# Substitutions in a minibinder against GldH

The target is the gliding motility lipoprotein GldH from an unclassified Bacteroidota bacterium, possibly just one domain of it.

Target sequence: MKNSVGLFLLIGLLAVACNRNEPISQFHTFPNATWARFENLDFEFPVEDIEKGYDFTIILKHTAKFPADALSINVVMNTPGGEERIRDHNLFLKDRDGVFIGYETDGIFNRTIKLREGMKFQEPGLVKFDIENLMTKYYTPGIIEIGIVMEVAEE

Starting binder sequence: PTEKELRQAARIVLHAERAGDMGAKEAFYEIFFEDDGEDSFDGSEEEYWEIVLEIIEEIEEAEQ

Co-folded model of the target and the binder:
Amino acid sequence: MKNSVGLFLLIGLLAVACNRNEPISQFHTFPNATWARFENLDFEFPVEDIEKGYDFTIILKHTAKFPADALSINVVMNTPGGEERIRDHNLFLKDRDGVFIGYETDGIFNRTIKLREGMKFQEPGLVKFDIENLMTKYYTPGIIEIGIVMEVAEE
Amino acid sequence: PTEKELRQAARIVLHAERAGDMGAKEAFYEIFFEDDGEDSFDGSEEEYWEIVLEIIEEIEEAEQ
């Protein structure tokens, strides 16, 4: 009786795992909503179907304590085929009037920034992202969380 | 500081200069001498400036 219940639960878990079109996301939460210069971020995403394109989106949560117009970052992407792509980004968090962009709830601003759209890979495997802080001050206050979301691109 | 940290510092300097926010040496000084009175690097200012400049040259060469 006890062993039969355990087996049914295992089967249920396998069925849930078969619904793989869900977006995959990874997040990093910063202590005291403060990003220290050398607190570098690493994210990994499995890509199995090279016939599909993929979207990569940065999700950013921040407060009004963020002191600049843009959060400057370096993004290194390593593809399963061994390609390395390096780019600096300015993630504008304020408009030209100095007003924070995005939806705000309880003092927390949520920003969604497209990083890549419809990207295809030559080989299956892990796509790796390394993110570095490029702000000139050692501490960047007001940054709660940074994540990357991978989705299968719509056609 | 580690080689990785010096490389990140060089990227910060290059990025600040390219954005037009400040000159490269000014950005280096902001990194090296924090306003809070805490140095980001231990050691000779001139030695680290030369290392940062060499790394910037490497980054620019790799972009060609």
């Amino acid at each position: 009786m006890k062993n039969s219940v355990g087996l049914f639960l295992l089967i249920g878990l396998l069925a849930v795992a078969c619904n793989r079109n869900e977006p995959i996301s990874q997040f990093h939460t910063f202590p005291n909503a403060t990003w220290a210069r050398f607190e570098n971020l690493d994210f990994e995403f499995p890509v199995e179907d090279i016939e599909k394109g993929y979207d990569f989106t940065i999700i950013l949560k921040h407060t009004a304590k963020f002191p600049a117009d843009a959060l400057s970052i370096n993004v290194v992407m390593n593809t399963p085929g061994g390609e390395e792509r390096i780019r600096d980004h300015n993630l504008f968090l304020k408009d030209r009037d100095g007003v924070f962009i995005g939806y705000e709830t309880d003092g927390i601003f949520n920003r969604t920034i497209k990083l890549r759209e419809g990207m295809k890979f030559q080989e299956p495997g892990l796509v790796k992202f390394d993110i570095e802080n490029l702000m000139t001050k050692y501490y960047t206050p007001g940054i709660i969380e940074i994540g990357i979301v991978m989705e299968v691109a719509e056609e | 500081p580690t080689e990785k940290e010096l490389r990140q510092a060089a990227r910060i300097v290059l990025h600040a200069e390219r954005a037009g926010d400040m000159g490269a040496k000014e950005a280096f000084y902001e990194i090296f001498f924090e306003d809070d009175g805490e140095d980001s690097f231990d050691g000779s200012e001139e030695e680290y400036w030369e290392i940062v400049l060499e790394i910037i040259e490497e980054i620019e060469e790799a972009e060609q």

All structures and changes in binding described here are computed predictions, not measurements.

## 1. p.Glu5Gln + p.Glu34Tyr

With p.Glu5Gln + p.Glu34Tyr, the modelled interface improves, and this mutant becomes the working design. In the binder's first helix, Gln5 rests against target Phe38 as the glutamate did. Tyr34, in a binder loop, only grazes target Lys137, again like its predecessor, while binder Glu30 loses contact with target Thr136. Both substitutions remove a negative charge, but the contacts do not explain the gain, and neither can be credited alone.

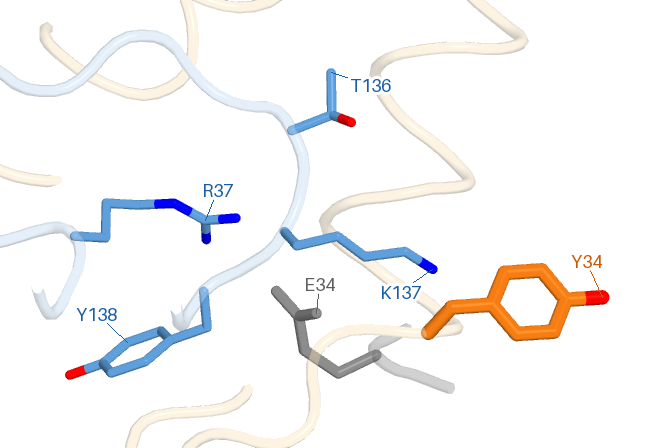
Close-up of p.Glu34Tyr near target Arg37, Thr136, Lys137 and Tyr138, with the old side chain gray, the new one orange and target residues blue. Only one of the repeated predictions is pictured each time, with dashes for its possible hydrogen bonds; only those that persist from model to model count as bonds in the text.

## 2. p.Gln8Met

The calculation strongly disfavors p.Gln8Met. Binder Gln8, in the first helix, hydrogen-bonds to the backbone of target Arg37 and Asn133 and to Asn40, while lying against Phe38 and Glu132. The methionine mutant cannot be placed reliably on the target. Methionine is similar in size but lacks the amide, which suggests that filling this space is not enough.

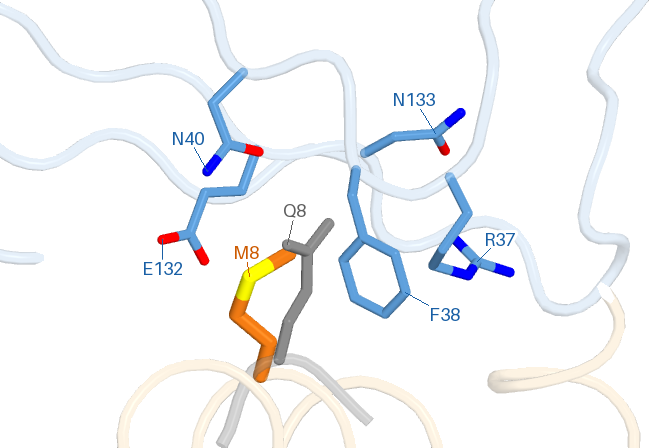
Close-up of p.Gln8Met with target Arg37, Phe38, Asn40, Glu132 and Asn133.

## 3. p.Arg11Asn

Computed binding drops sharply with p.Arg11Asn. From the first helix, binder Arg11 lies against Asn74 and forms a salt bridge with Glu132, both on target strands. With asparagine, no dependable binding arrangement emerges. The shorter, neutral side chain probably lacks the reach and charge that suit this surface.

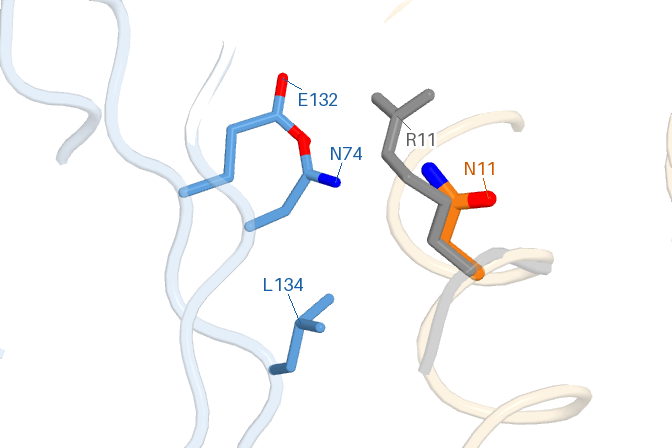
Close-up of p.Arg11Asn with target Asn74, Glu132 and Leu134.

## 4. p.Gln5Ile

The p.Gln5Ile mutant is predicted to bind worse. Binder Ile5 still meets target Phe38, but nearby binder Gln8 loses its hydrogen bond to target Asn40. Extra hydrophobicity beside an aromatic ring brings no net benefit here. The branched side chain may shift the local fit, so Gln5 stays.

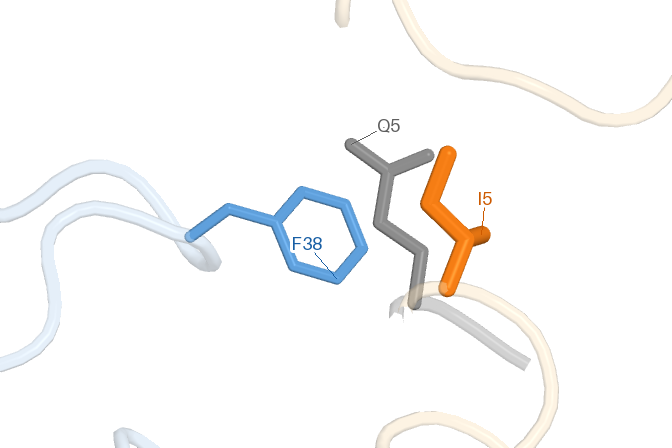
Close-up of p.Gln5Ile beside target Phe38.

## 5. p.Gln8Leu

A large predicted loss follows p.Gln8Leu. Binder Leu8 sits against target Arg37, Phe38 and Glu132 but makes none of glutamine's hydrogen bonds. Binder Arg11 also loses its salt bridge to target Glu132, although binder Glu30 regains contact with target Thr136. Covering backbone polar groups without offering them a partner is generally costly, and that is a likely problem here.

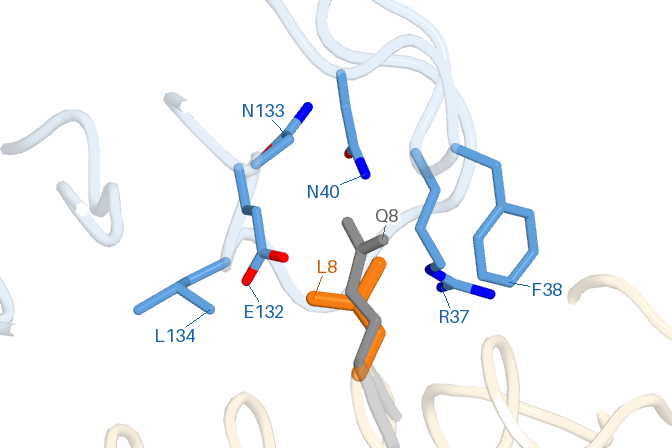
Close-up of p.Gln8Leu with target Arg37, Phe38, Asn40, Glu132, Asn133 and Leu134.

## 6. p.Gln8Glu + p.Tyr34Asn

The modelled interface deteriorates with p.Gln8Glu + p.Tyr34Asn. Binder Glu8 keeps the contacts with target Phe38 and Glu132 and the hydrogen bond to Asn40. However, it loses the backbone hydrogen bonds and puts a negative charge close to Glu132.

Binder Asn34 lies against target Tyr138 and Tyr139, whereas the tyrosine skimmed Lys137. Binder Met22 and Phe32 pick up target Thr136 and Phe38, respectively, and binder Arg11 leaves target Asn74. Charge repulsion and the missing amide donor could explain the loss, but the two substitutions cannot be separated.

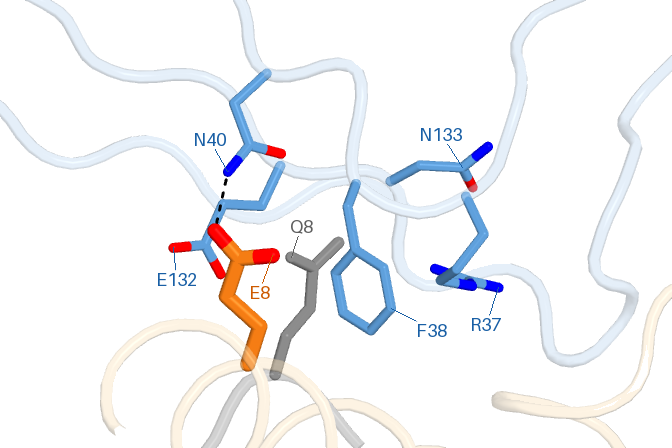
Close-up of p.Gln8Glu with target Arg37, Phe38, Asn40, Glu132 and Asn133.

## 7. p.Ile12Asp

For p.Ile12Asp, computed binding goes down steeply. Binder Ile12, in the first helix, nestles among the target loop residues Arg37, Leu134 and Thr136. The aspartate mutant has no trustworthy position on the target. Although an arginine is nearby, this site probably wants a nonpolar surface, and burying a carboxylate means stripping away its water.

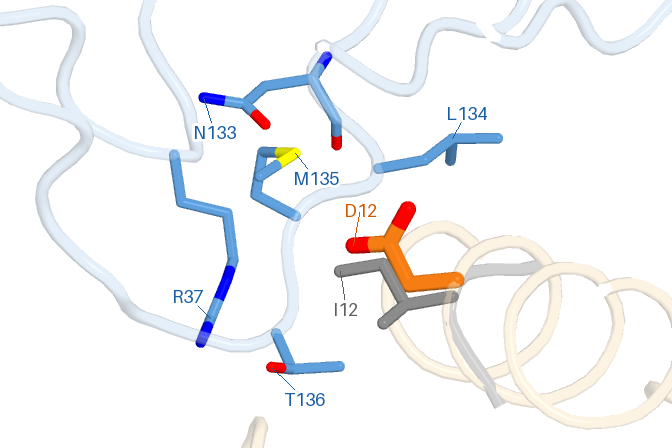
Close-up of p.Ile12Asp, overlaid on the working design's pose, with target Arg37, Asn133, Leu134, Met135 and Thr136.

## 8. p.Ile12Phe

The p.Ile12Phe mutant is predicted to bind far worse. Phenylalanine keeps the binder position hydrophobic, yet isoleucine's fit against target Arg37, Leu134 and Thr136 gives way to an uncertain placement of the whole binder. Together with the aspartate result, this suggests that both shape and polarity matter, and that a broad, rigid ring is too bulky.

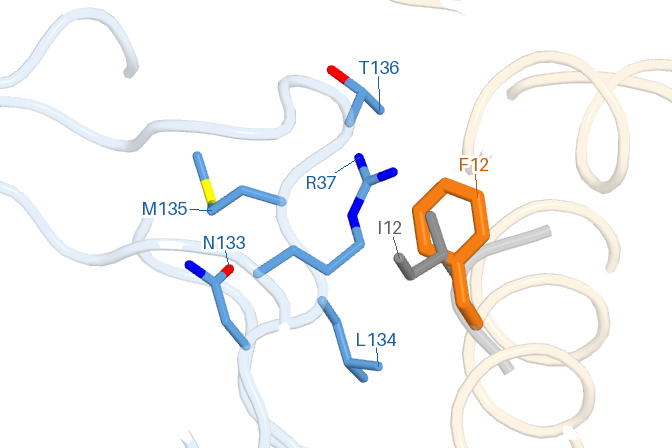
Close-up of p.Ile12Phe with target Arg37, Asn133, Leu134, Met135 and Thr136.

## 9. p.Lys4Leu + p.Arg11Ala + p.Asp39Glu

Combining p.Lys4Leu + p.Arg11Ala + p.Asp39Glu gives a large predicted loss. In the working design, binder Lys4 in the first helix only brushes target Asn40 and Glu132, and binder Asp39 in a loop has no consistent partner on the target. The mutant yields no reliable complex. Losing binder Arg11's contacts with target Asn74 and Glu132 is the likeliest cause, given mutant 3, though the other substitutions may contribute.

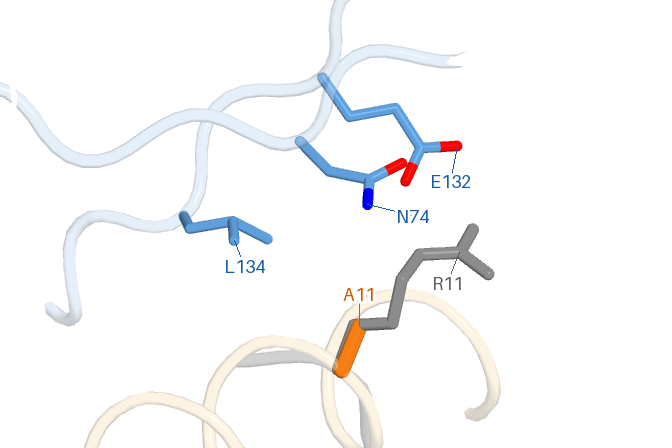
Close-up of p.Arg11Ala, overlaid on the working design's pose, with target Asn74, Glu132 and Leu134.

## 10. p.Ile31Ala

The modelled interface deteriorates greatly with p.Ile31Ala. Binder Ile31, in the second helix, leans against target Arg37. Alanine gives up that side-chain contact, and a backbone hydrogen bond to Arg37 appears instead. The new bond apparently cannot replace the nonpolar bulk, which may both cover the arginine and support the binder's own fold.

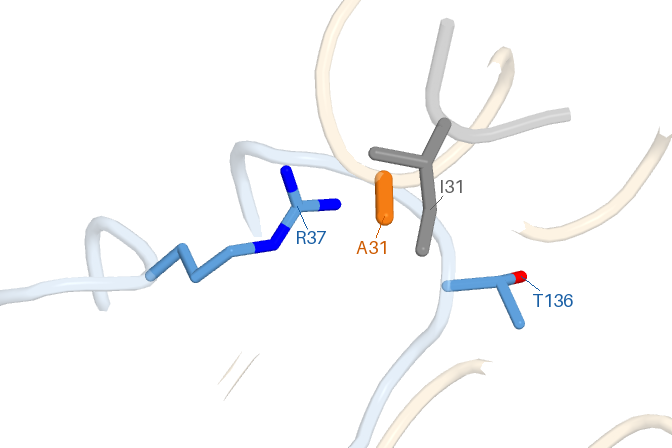
Close-up of p.Ile31Ala with target Arg37 and Thr136.

## 11. p.Gln8Asn + p.Asp35Met

The pair p.Gln8Asn + p.Asp35Met is heavily disfavored by the calculation. Binder Asp35, in a loop, forms a salt bridge with target Arg37 and touches Tyr138 in the working design, while the mutant's placement is unresolved. Asparagine retains the amide at binder position 8 but is a methylene shorter, so it may fall short of the target backbone. Methionine cannot form the salt bridge. Either change could be responsible.

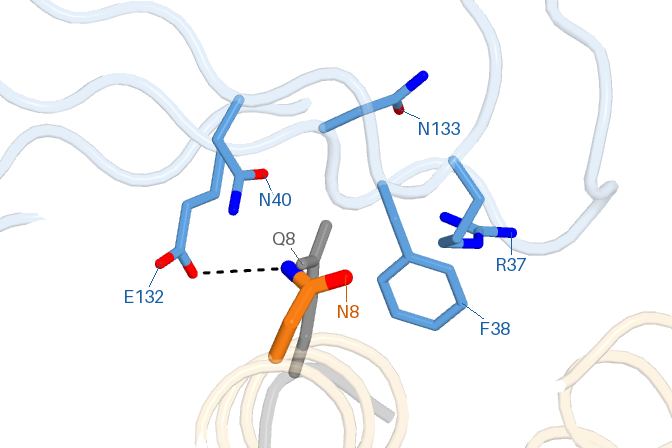
Close-up of p.Gln8Asn with target Arg37, Phe38, Asn40, Glu132 and Asn133.

## 12. p.Gln8Arg

With p.Gln8Arg, the binder is predicted to bind much worse. Arginine could in principle pair with target Glu132, but no credible complex is obtained. Its long side chain and charged tip probably cannot reproduce glutamine's hydrogen bonds to the backbone of target Arg37 and Asn133. The results at this position point to a need for an amide at a particular distance from the helix.

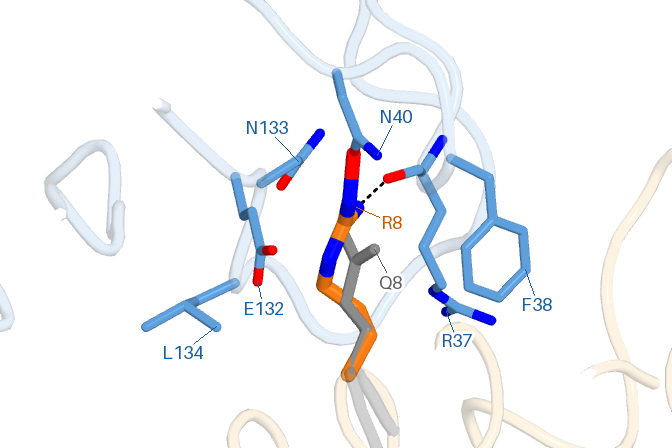
Close-up of p.Gln8Arg with target Arg37, Phe38, Asn40, Glu132, Asn133 and Leu134.

## 13. p.Asp35Pro

Computed binding is essentially unchanged by p.Asp35Pro, and the working design keeps its aspartate. Binder Pro35 makes no lasting contact with the target, so the salt bridge to target Arg37 and the contact with Tyr138 both disappear. These interactions seem dispensable, perhaps because exposed salt bridges compete with water. This shifts suspicion in mutant 11 toward p.Gln8Asn, although methionine need not behave like proline.

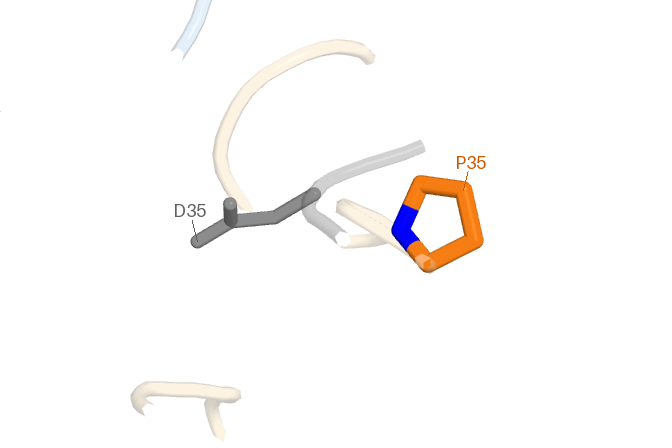
Close-up of p.Asp35Pro, with the previous binder overlaid on the new pose and no target residue near enough to draw.

## 14. p.His15Asn

A predicted gain comes with p.His15Asn, which joins the working design. From the first helix, binder His15 hydrogen-bonds to target Ser72, Asp88 and Asn90 and lies against Ser72 and Leu134. Asn15 only lightly touches Asp88 and Leu134.

Elsewhere, binder Lys4 gains a salt bridge to target Asp130, binder Arg11 switches its salt bridge from target Glu132 to Asp88, and binder Ile31 reaches target Thr136. Binder Gln8 loses its bond to target Asn40, and binder Ile12 its contact with target Arg37. The smaller side chain may let the helix settle differently, since its own contacts do not explain the gain.

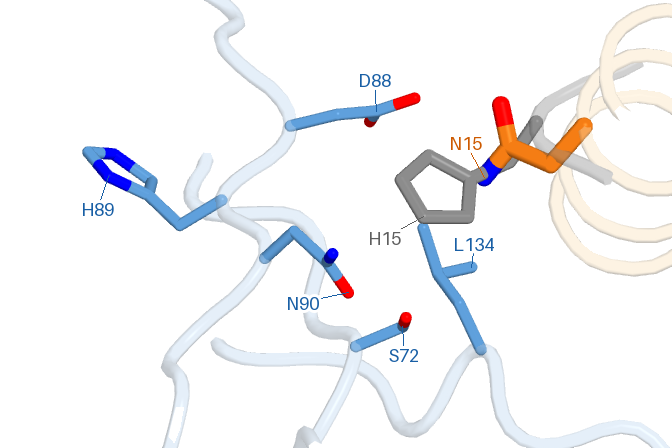
Close-up of p.His15Asn with target Ser72, Asp88, His89, Asn90 and Leu134.

## 15. p.Ala19Ser + p.Phe33Tyr + p.Ser40Leu

Computed binding goes up with p.Ala19Ser + p.Phe33Tyr + p.Ser40Leu, and all three are carried forward. In the binder's first helix, Ser19 just reaches target Asn90, whereas alanine had no regular contact. Binder loop position 33 has no stable target contact before or after. Leu40, also in a binder loop, gives up serine's hydrogen bond to target Arg37 but stays against Phe38, a suitable neighbor for a nonpolar side chain.

Binder Asn15 now hydrogen-bonds to target Ser72 and Asn90, and binder Ile12 regains target Arg37. Binder Ile31 and Phe32 lose contact with target Thr136 and Arg37, respectively. Better seating of the first helix may explain the gain, but no single substitution is isolated.

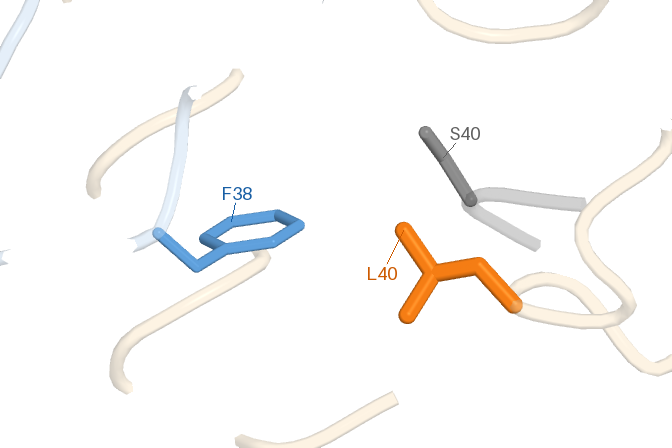
Close-up of p.Ser40Leu beside target Phe38, with the previous binder overlaid on the new pose.

## 16. p.Arg11Val + p.Asn15Arg + p.Met22Tyr

The calculation disfavors p.Arg11Val + p.Asn15Arg + p.Met22Tyr by a wide margin. Binder Val11 touches target Leu134 in place of arginine's contact with Asn74. Binder Arg15 keeps asparagine's contacts with target Ser72, Asn90 and Leu134 and adds a salt bridge to Asp88. In a binder loop, Tyr22 meets target Thr136 as methionine did, and binder Phe32 gains target Phe38.

These contacts look reasonable and do not explain the size of the loss. Removing Arg11 is a suspect, as in mutants 3 and 9, but the three substitutions remain entangled.

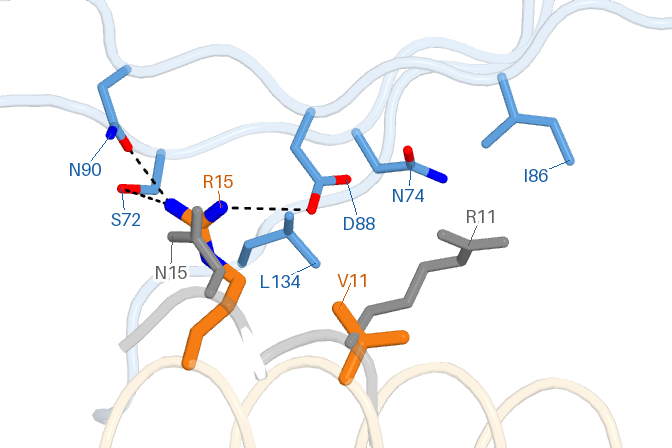
Close-up of p.Asn15Arg + p.Arg11Val with target Ser72, Asn74, Ile86, Asp88, Asn90 and Leu134.

## The final design and what GldH wants

The best design is mutant 15, which carries p.Glu5Gln + p.His15Asn + p.Ala19Ser + p.Phe33Tyr + p.Glu34Tyr + p.Ser40Leu. It is predicted to bind far better than the starting binder, through a confidently modelled interface.

Final binder sequence: PTEKQLRQAARIVLNAERSGDMGAKEAFYEIFYYDDGEDLFDGSEEEYWEIVLEIIEEIEEAEQ

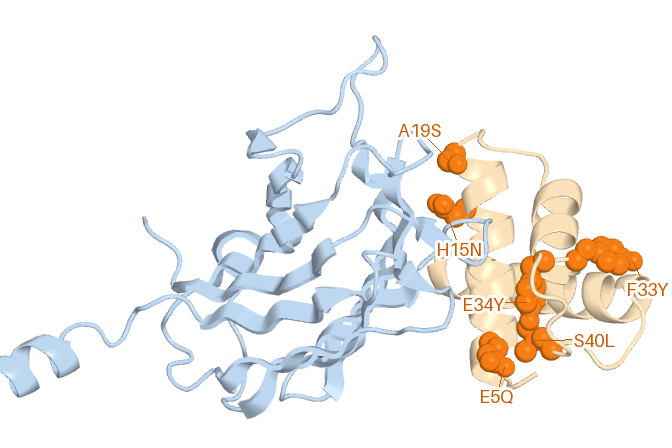
The final complex, with the target pale blue, the binder pale orange and side chains that differ from the start shown as orange spheres.

The predictions favor an interface carried mainly by the binder's first helix. Position 8 wants glutamine, whose amide reaches the backbone of target Arg37 and Asn133. Position 12 wants a compact hydrophobe, isoleucine, among target Arg37, Leu134 and Thr136. Position 11 favors the long, positive arginine beside target Asn74, although its salt bridges vary and none persists in the final model. Position 15 favors the small, polar asparagine facing target Ser72 and Asn90.

From the binder's second helix, Ile31 supplies nonpolar bulk against target Arg37, and Glu30 pairs with target Lys137. At the margins, binder Gln5 and Leu40 meet target Phe38, while binder Met22, Tyr34 and Asp36 contact target Thr136, Tyr138 and Tyr139, respectively. Their individual contributions are less certain.

The calculations argue against hydrophobic, charged or shorter replacements for binder Gln8, an acid or an aromatic ring at position 12, shortening Arg11 or Ile31, and isoleucine at position 5. They favor preserving the fit of the central side chains over adding a salt bridge or hydrogen bond at its expense.